The binder covers a mostly helical face of a bacterial J domain-containing protein. Lysine and arginine side chains give this surface patches of positive charge, with a leucine and several aromatic rings beside them and a short histidine-bearing loop at one edge. The binder is a nanobody (VHH) of 123 residues. Every structure described here is computed, and every effect on binding is a prediction rather than a measurement.

Target sequence: MSQRDYYEVLEVSKNANEAELKKAYRQKALKFHPDKNPGDQKAEEKFKEASEAYDVLKDSEKRQIYDQFGHDGLKGRGFNGFSGFR

Starting nanobody: QVQLQESGGGLVQAGGSLRLSCAASGQTFSLDDMGWFRQAPGKEREFVALIDLILGDTYYADSVQGRFTISRDNAETTVYLQMNSLKPEDTAVYYCAAAGNDYFMFPEFVDYWGQGTQVTVSS

Structure prediction before any mutation:
Amino acid sequence: MSQRDYYEVLEVSKNANEAELKKAYRQKALKFHPDKNPGDQKAEEKFKEASEAYDVLKDSEKRQIYDQFGHDGLKGRGFNGFSGFR
Amino acid sequence: QVQLQESGGGLVQAGGSLRLSCAASGQTFSLDDMGWFRQAPGKEREFVALIDLILGDTYYADSVQGRFTISRDNAETTVYLQMNSLKPEDTAVYYCAAAGNDYFMFPEFVDYWGQGTQVTVSS
């Protein structure tokens, strides 16, 4: 199963600047926050999906690779998803 | 290192107002976000509000939206939480928090915590 497009995940333009990306991510983080979605595994998955999209798109190097080569380009260069949450 | 010092807590009647202050000192240039969490007895710390120190945007938990306002002074060393229309459910220890990352809304990503200030809202 193919992974969703990061721009679609955050609901932003492919031309989104850093401020637009951050704002979109913050809105997703609020929407899927555990306080609104206690015990909801789907909300947790959506939150992690949005966090991965933001982690890639906020980083100019990762974003450039993603824009040119998609998800497979990131994997081939050792960028294997988001791991910031414990 | 960054040190956070809260003030302004206390006892207030339902429907009343309080203003919390948080003074940040130290290497504050490294911070992306500042804001507030609260913890009621027997509950986890929960996100209340944040201000993006770079972009100026503000974000609020649904439970306080429209009643609380986060702001900062122009010197960028003090953040305020104006709490209006207070309810007994707002009773908690309020913690100032700061982070040098974009994930402030989650307490495990907060880099610096204040000591906490008690807010008690009586009926």
């Amino acid at each position: 199963m193919s992974q969703r497009d990061y721009y679609e995940v955050l609901e932003v333009s492919k031309n989104a600047n850093e401020a637009e990306l951050k704002k979109a991510y913050r809105q997703k983080a609020l929407k899927f926050h555990p306080d609104k979605n206690p015990g909801d595994q789907k909300a947790e998955e959506k939150f992690k999906e949005a966090s991965e999209a933001y982690d890639v798109l906020k980083d100019s190097e990762k974003r450039q690779i993603y824009d040119q080569f998609g998800h497979d380009g990131l994997k081939g260069r050792g960028f294997n998803g988001f791991s910031g949450f414990r | 290192q960054v040190q956070l010092q809260e003030s302004g807590g206390g006892l207030v009647q339902a429907g009343g107002s309080l203003r919390l202050s948080c003074a940040a000192s130290g290497q504050t240039f490294s911070l992306d976000d500042m804001g507030w969490f609260r913890q009621a007895p027997g509950k986890e710390r929960e996100f209340v509000a944040l201000i993006d120190l770079i972009l100026g945007d503000t974000y609020y938990a649904d439970s306080v939206q429209g009643r609380f306002t986060i702001s900062r002074d122009n010197a960028e060393t003090t953040v305020y939480l104006q709490m209006n229309s207070l309810k007994p459910e707002d009773t908690a220890v309020y913690y100032c928090a700061a982070a040098g990352n974009d994930y402030f809304m989650f307490p495990e990503f907060v880099d610096y915590w204040g000591q906490g200030t008690q807010v008690t809202v009586s009926s």

Residues are numbered sequentially along each chain, not by an antibody convention. In the starting model, the nanobody's D33 in CDR1 and D52 in CDR2 form salt bridges with the target's R26 and K22, respectively. CDR3 reaches across the target's K22, Y25, L30, Y54 and neighbouring residues, while the framework meets the loop around the target's K36. Each step makes one or more replacements in the nanobody and is compared with the running best, which is initially the starting design.

Step 1 makes the replacement L50P in CDR2, and the modelled interaction gets much weaker. The leucine lies against the target's R26, but with proline the calculation cannot place the nanobody reliably. Proline restricts the backbone and lacks an amide hydrogen, so the damage may lie in the shape of the strand more than in the missing contact.

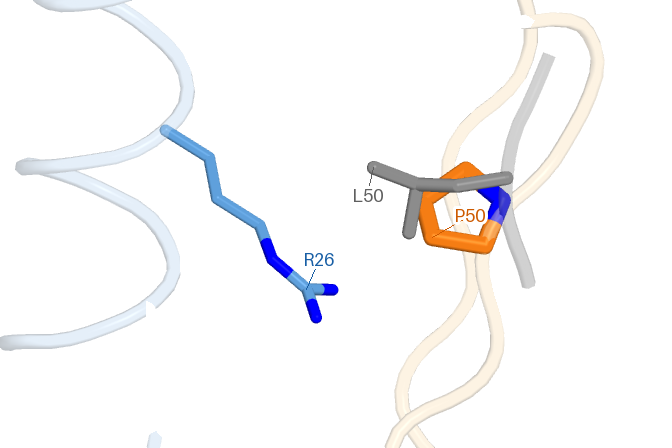
L50P beside the target's R26, with the old side chain in gray, the new one in orange and the target in blue. These views use one predicted model apiece and draw its polar contacts as dashes; the discussion ignores those that don't recur across predictions.

Step 2, Y103D/F109Y in CDR3, is predicted to weaken binding. Beforehand, Y103 rests against the target's Y25 and F85, and F109 also touches F85. Afterwards, the binding arrangement is uncertain. Aspartate removes a broad ring from an aromatic patch, and tyrosine adds a hydroxyl to another ring there. Either could be responsible.

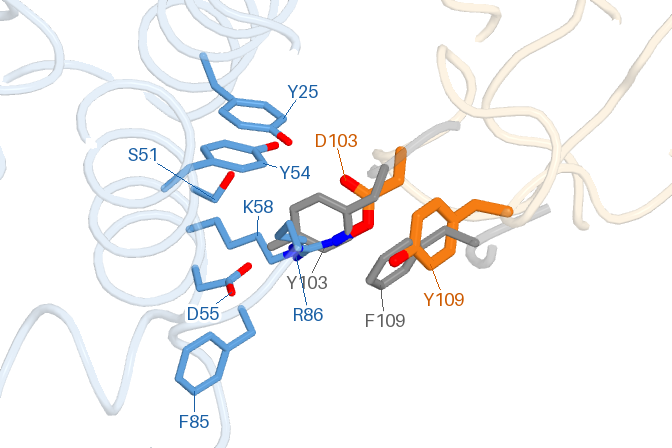
Y103D/F109Y near the target's Y25, Y54, D55 and F85.

Step 3 tries F106A in CDR3, which the calculation disfavors. The phenylalanine fills a space among the target's A29, H33, F47 and F85, and the alanine variant yields no dependable model of the complex. In this setting, a methyl group probably leaves that space unfilled and offers nothing in return.

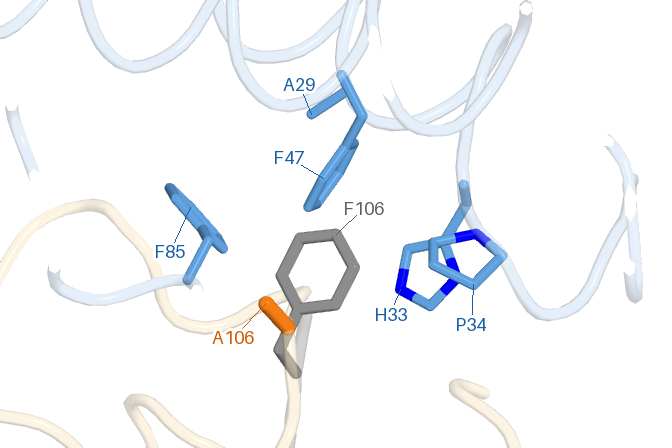
F106A among the target's A29, H33, F47 and F85.

In step 4, L55D in CDR2 leaves predicted binding about the same. The leucine touches the target's A19, whereas the aspartate makes no lasting contact, which suggests that this small nonpolar contact is worth little. The starting design remains the running best.

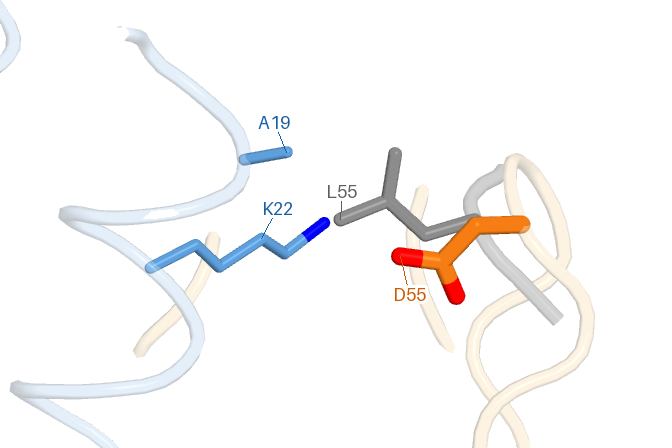
L55D near the target's A19 and K22.

Step 5 combines G100E/F106D in CDR3, and the modelled interaction gets stronger. Position 100 has no stable contact with the target as either residue. D106 only grazes the target's F47, giving up most of the phenylalanine's packing. Elsewhere, the nanobody's Y103 gains a hydrogen bond to the target's D55, its framework F47 gains a backbone hydrogen bond to the target's D35, and its F109 moves from the target's F85 to F82.

A resettled loop, or added negative charge near a basic surface, could explain the gain, though neither replacement can be credited alone. Read beside step 3, the result suggests that the ring at 106 is dispensable when other changes compensate. Both replacements enter the running best.

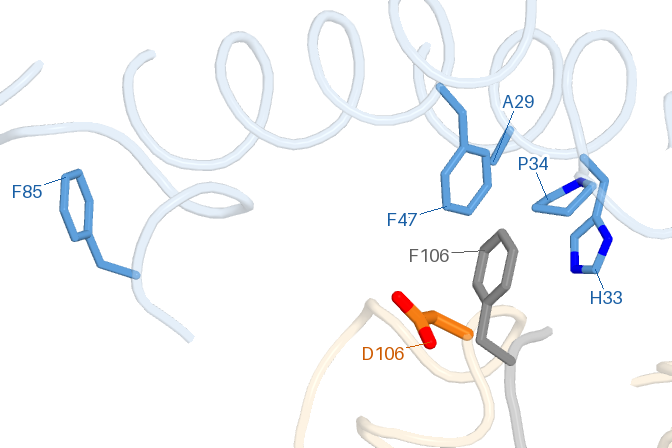
F106D among the target's A29, H33, F47 and F85.

Step 6 brings F29S/P107K, in CDR1 and CDR3, and a predicted gain. Neither position holds a contact with the target before or after. The nanobody's F109 recovers its contact with the target's F85, while L50 loses its packing against the target's R26. These shifts do not clearly explain the result, and an indirect effect on loop shape is only a possibility. The pair is carried forward.

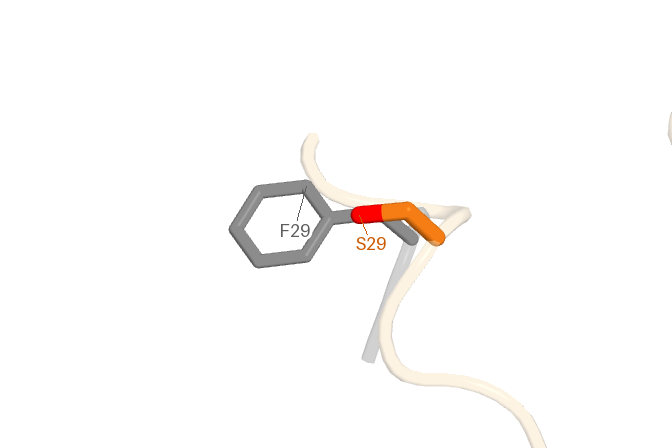
F29S, with no target residue close enough to be drawn.

With D52E/Y59I in CDR2, step 7 gives a large predicted loss. E52 retains the aspartate's salt bridges to the target's K22 and R26, and I59 still lies against R26 and L30, as the tyrosine does. The visible losses are in CDR3: D102 gives up a backbone hydrogen bond to the target's R26, M105 loses the target's A29, and F109 loses its G84. A longer acid or a branched side chain may shift the whole nanobody enough to loosen these distant contacts.

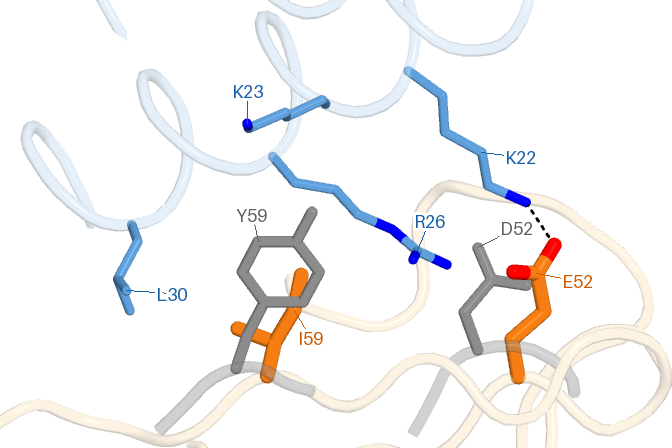
D52E/Y59I beside the target's K22, R26 and L30.

Step 8 returns to L55D, which is now favored by the calculation. In the running best, the leucine only brushes the target's A19 and K22. The aspartate brushes K22 without forming a salt bridge, and the nanobody's D102 loses some packing against that lysine. The contacts do not account for the gain, though longer-range attraction to the basic patch might contribute. Since the same replacement is neutral in step 4, its value seems to depend on the rest of the design. It joins the running best.

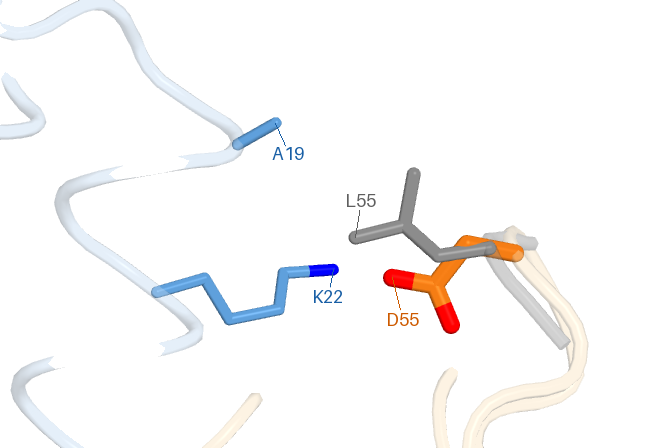
L55D shown with the target's A19 and K22.

Step 9 tests Y59F on its own, and the modelled interaction gets weaker. Both rings lie against the target's R26 and L30, so the contacts give no direct explanation. The only chemical difference is the hydroxyl, which may suit the partly polar surroundings of the arginine or help support CDR2.

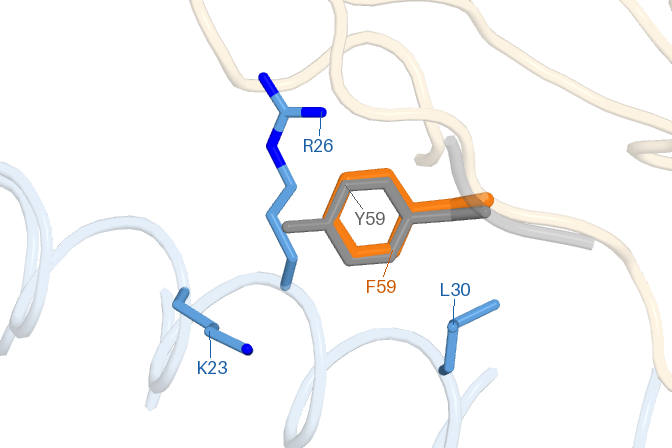
Y59F next to the target's K23, R26 and L30.

Step 10, D55Y/Y103E, is predicted to weaken binding greatly. The nanobody's new Y55 gains a hydrogen bond to the target's E18 and packs against A19 and K22. Position 103, however, goes from touching the target's Y25, Y54 and F82 and hydrogen bonding to its D55 to merely skimming Y25. The nanobody's Y59, D106 and F109 also lose contact with the target's L30, F47 and F82, respectively. Exchanging the ring at 103 for an acid near the target's own aspartate is the likelier cause, although the pair cannot be separated. Added contacts at one position need not improve the whole interface.

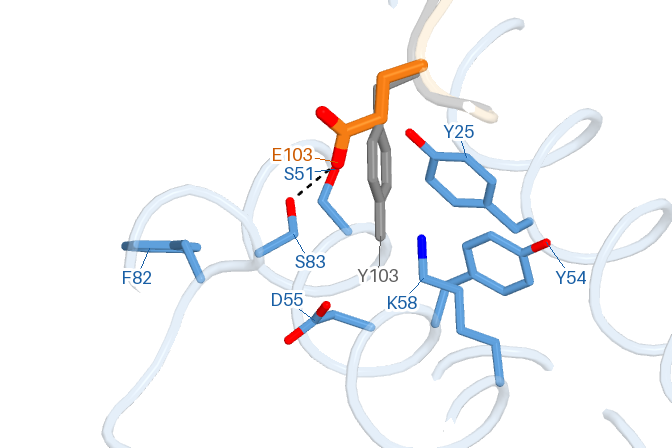
Y103E near the target's Y25, Y54, D55 and F82.

Step 11 pairs D33Y/F109D, and the calculation strongly disfavors it. D33 in CDR1 supplies a salt bridge to the target's R26, and F109 in CDR3 lies against its F82. The variant has no reliable placement on the target. It removes a charge from a basic site and puts one at an aromatic site, so both replacements are plausible mismatches.

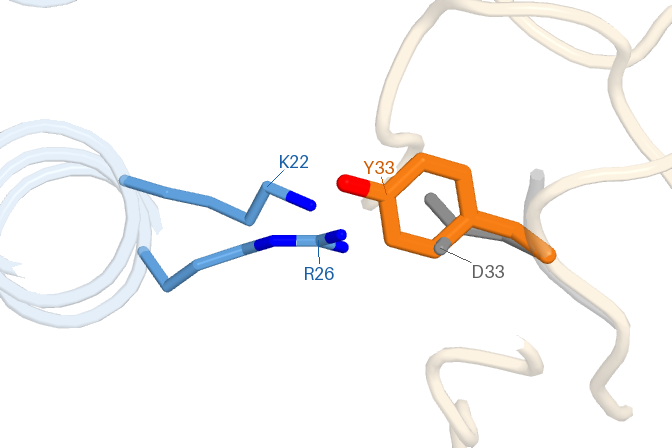
D33Y near the target's K22 and R26, with the variant laid onto the earlier design's pose.

In step 12, Y59F/D102V produces a large predicted loss. In the running best, Y59 covers the target's R26 and L30, while D102 bridges its K22 and K58 and both packs against and hydrogen bonds to Y54. The variant does not settle into a convincing complex. Y59F alone costs less in step 9, which points to further damage from valine, a side chain unable to make those polar interactions.

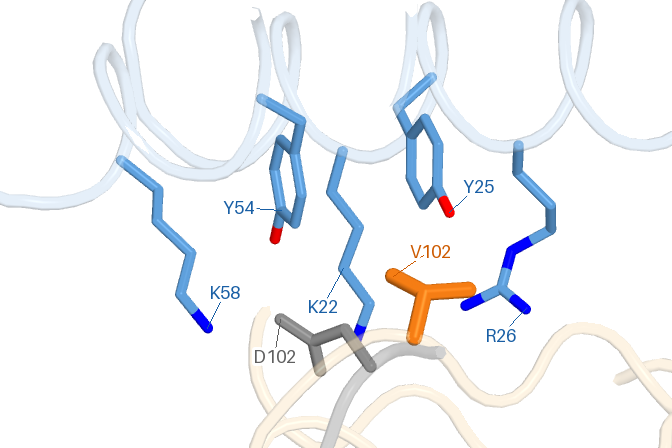
D102V among the target's K22, Y54 and K58.

Step 13 makes D102E/Y103F, and the modelled interaction becomes far weaker. The calculation no longer finds a trustworthy arrangement, although both replacements look conservative. Glutamate keeps the charge that pairs with the target's K22 and K58 but carries it farther out. Phenylalanine keeps the ring but lacks the hydroxyl that can hydrogen bond to the target's D55. Exact reach may matter here, as may that bond.

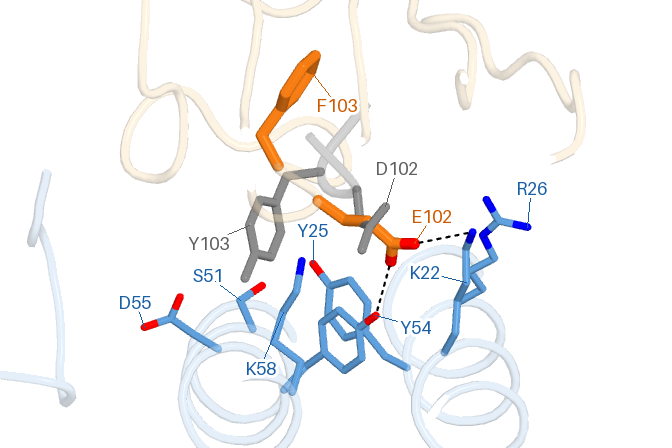
D102E/Y103F with the target's K22, Y25, Y54, D55 and K58.

Step 14 introduces D52Q/M105L, with a large predicted loss. Q52 still touches the target's K22, but the salt bridges to K22 and R26 are gone. L105 preserves the methionine's packing against the target's R26, A29 and L30 and its backbone hydrogen bond to H33. The lost charge is therefore the more evident explanation, though a cost from leucine's branched shape cannot be excluded.

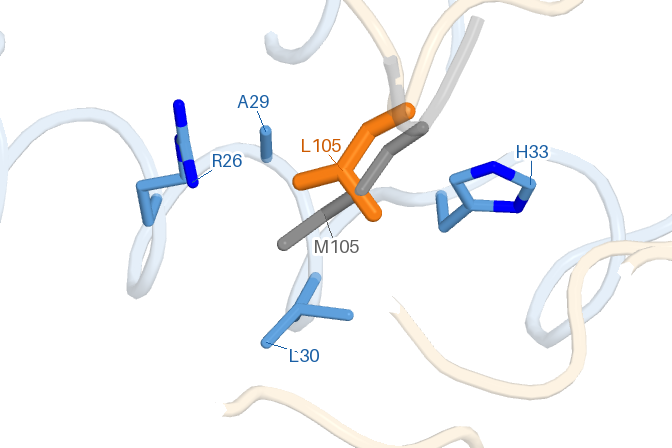
M105L against the target's R26, A29, L30 and H33.

Step 15, D102F alone, is predicted to weaken binding sharply. The aspartate's links to the target's K22, K58 and Y54 give way to a model too uncertain to read. A bulky nonpolar ring cannot balance the lysines' charge and may crowd the site. Together with the valine and glutamate variants, this suggests that the position needs a side chain both acidic and short.

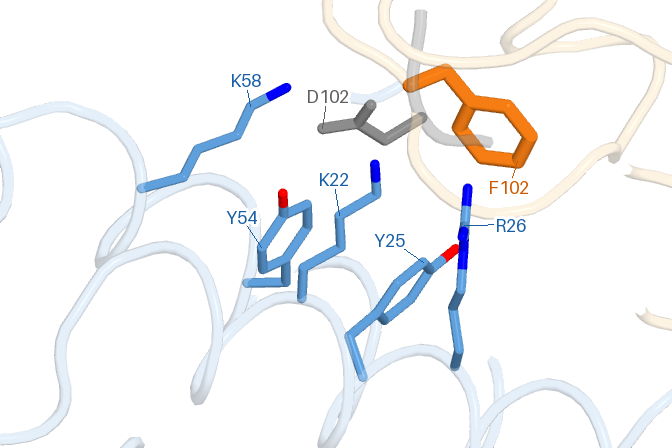
D102F among the target's K22, Y25, Y54 and K58.

Step 16 tries M105Q, and the modelled interaction gets much weaker. Glutamine keeps the backbone hydrogen bond to the target's H33 and still touches L30, but loses the packing against R26 and A29. Although similar in length to methionine, it ends in a polar amide that probably suits this shallow nonpolar surface poorly.

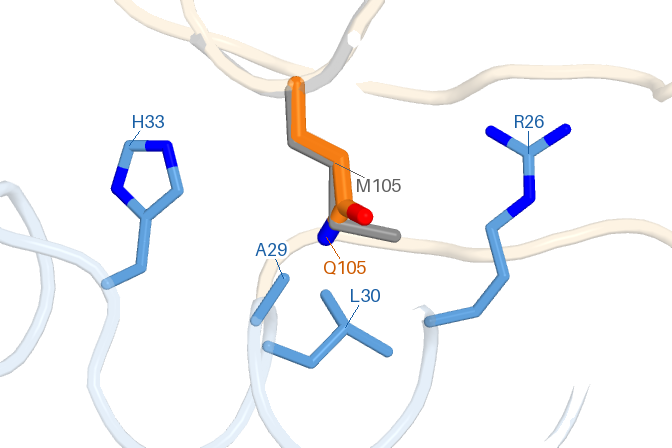
M105Q beside the target's R26, A29, L30 and H33.

The best design overall is the one reached in step 8, carrying F29S/L55D/G100E/F106D/P107K. Its predicted binding is much stronger than that of the starting nanobody, and its modelled interface has moderate confidence.

Final nanobody: QVQLQESGGGLVQAGGSLRLSCAASGQTSSLDDMGWFRQAPGKEREFVALIDLIDGDTYYADSVQGRFTISRDNAETTVYLQMNSLKPEDTAVYYCAAAENDYFMDKEFVDYWGQGTQVTVSS

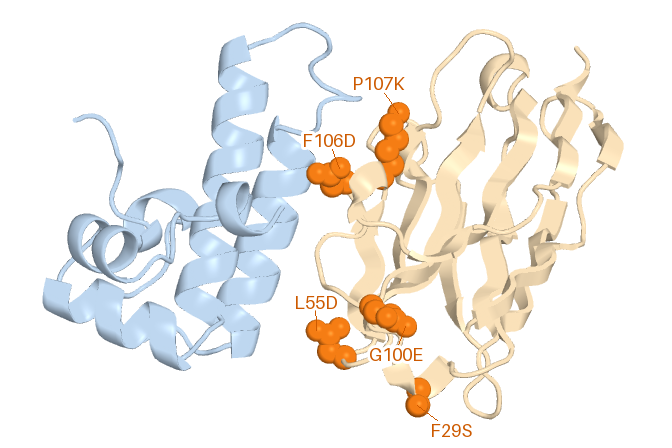
The whole final complex, with the target in pale blue, the nanobody in pale orange and the side chains that differ from the start as orange spheres.

The predictions favor a binder that meets this target's basic residues with short acids: D33 facing R26, D52 facing K22 and R26, and D102 between K22 and K58 beside Y54. The clearest evidence is for position 102, since the other two change only in pairs. The nanobody's framework D62 also pairs with the target's K36, but is untested.

Beside those charges, the calculation favors tyrosine at 103 for the target's Y25, Y54, F82 and D55, tyrosine at 59 for its R26 and L30, methionine at 105 for the surface around its A29, and phenylalanine at 109 for its F82. Positions 29, 55, 100, 106 and 107 offer room for change with little direct contact, although the predicted gains depend on their combination. The changes to avoid, by these predictions, are removing or lengthening the central acids, putting acids at 103 or 109, dropping the tyrosine hydroxyls, making 105 polar, placing proline at 50, and trimming 106 to alanine with nothing to compensate.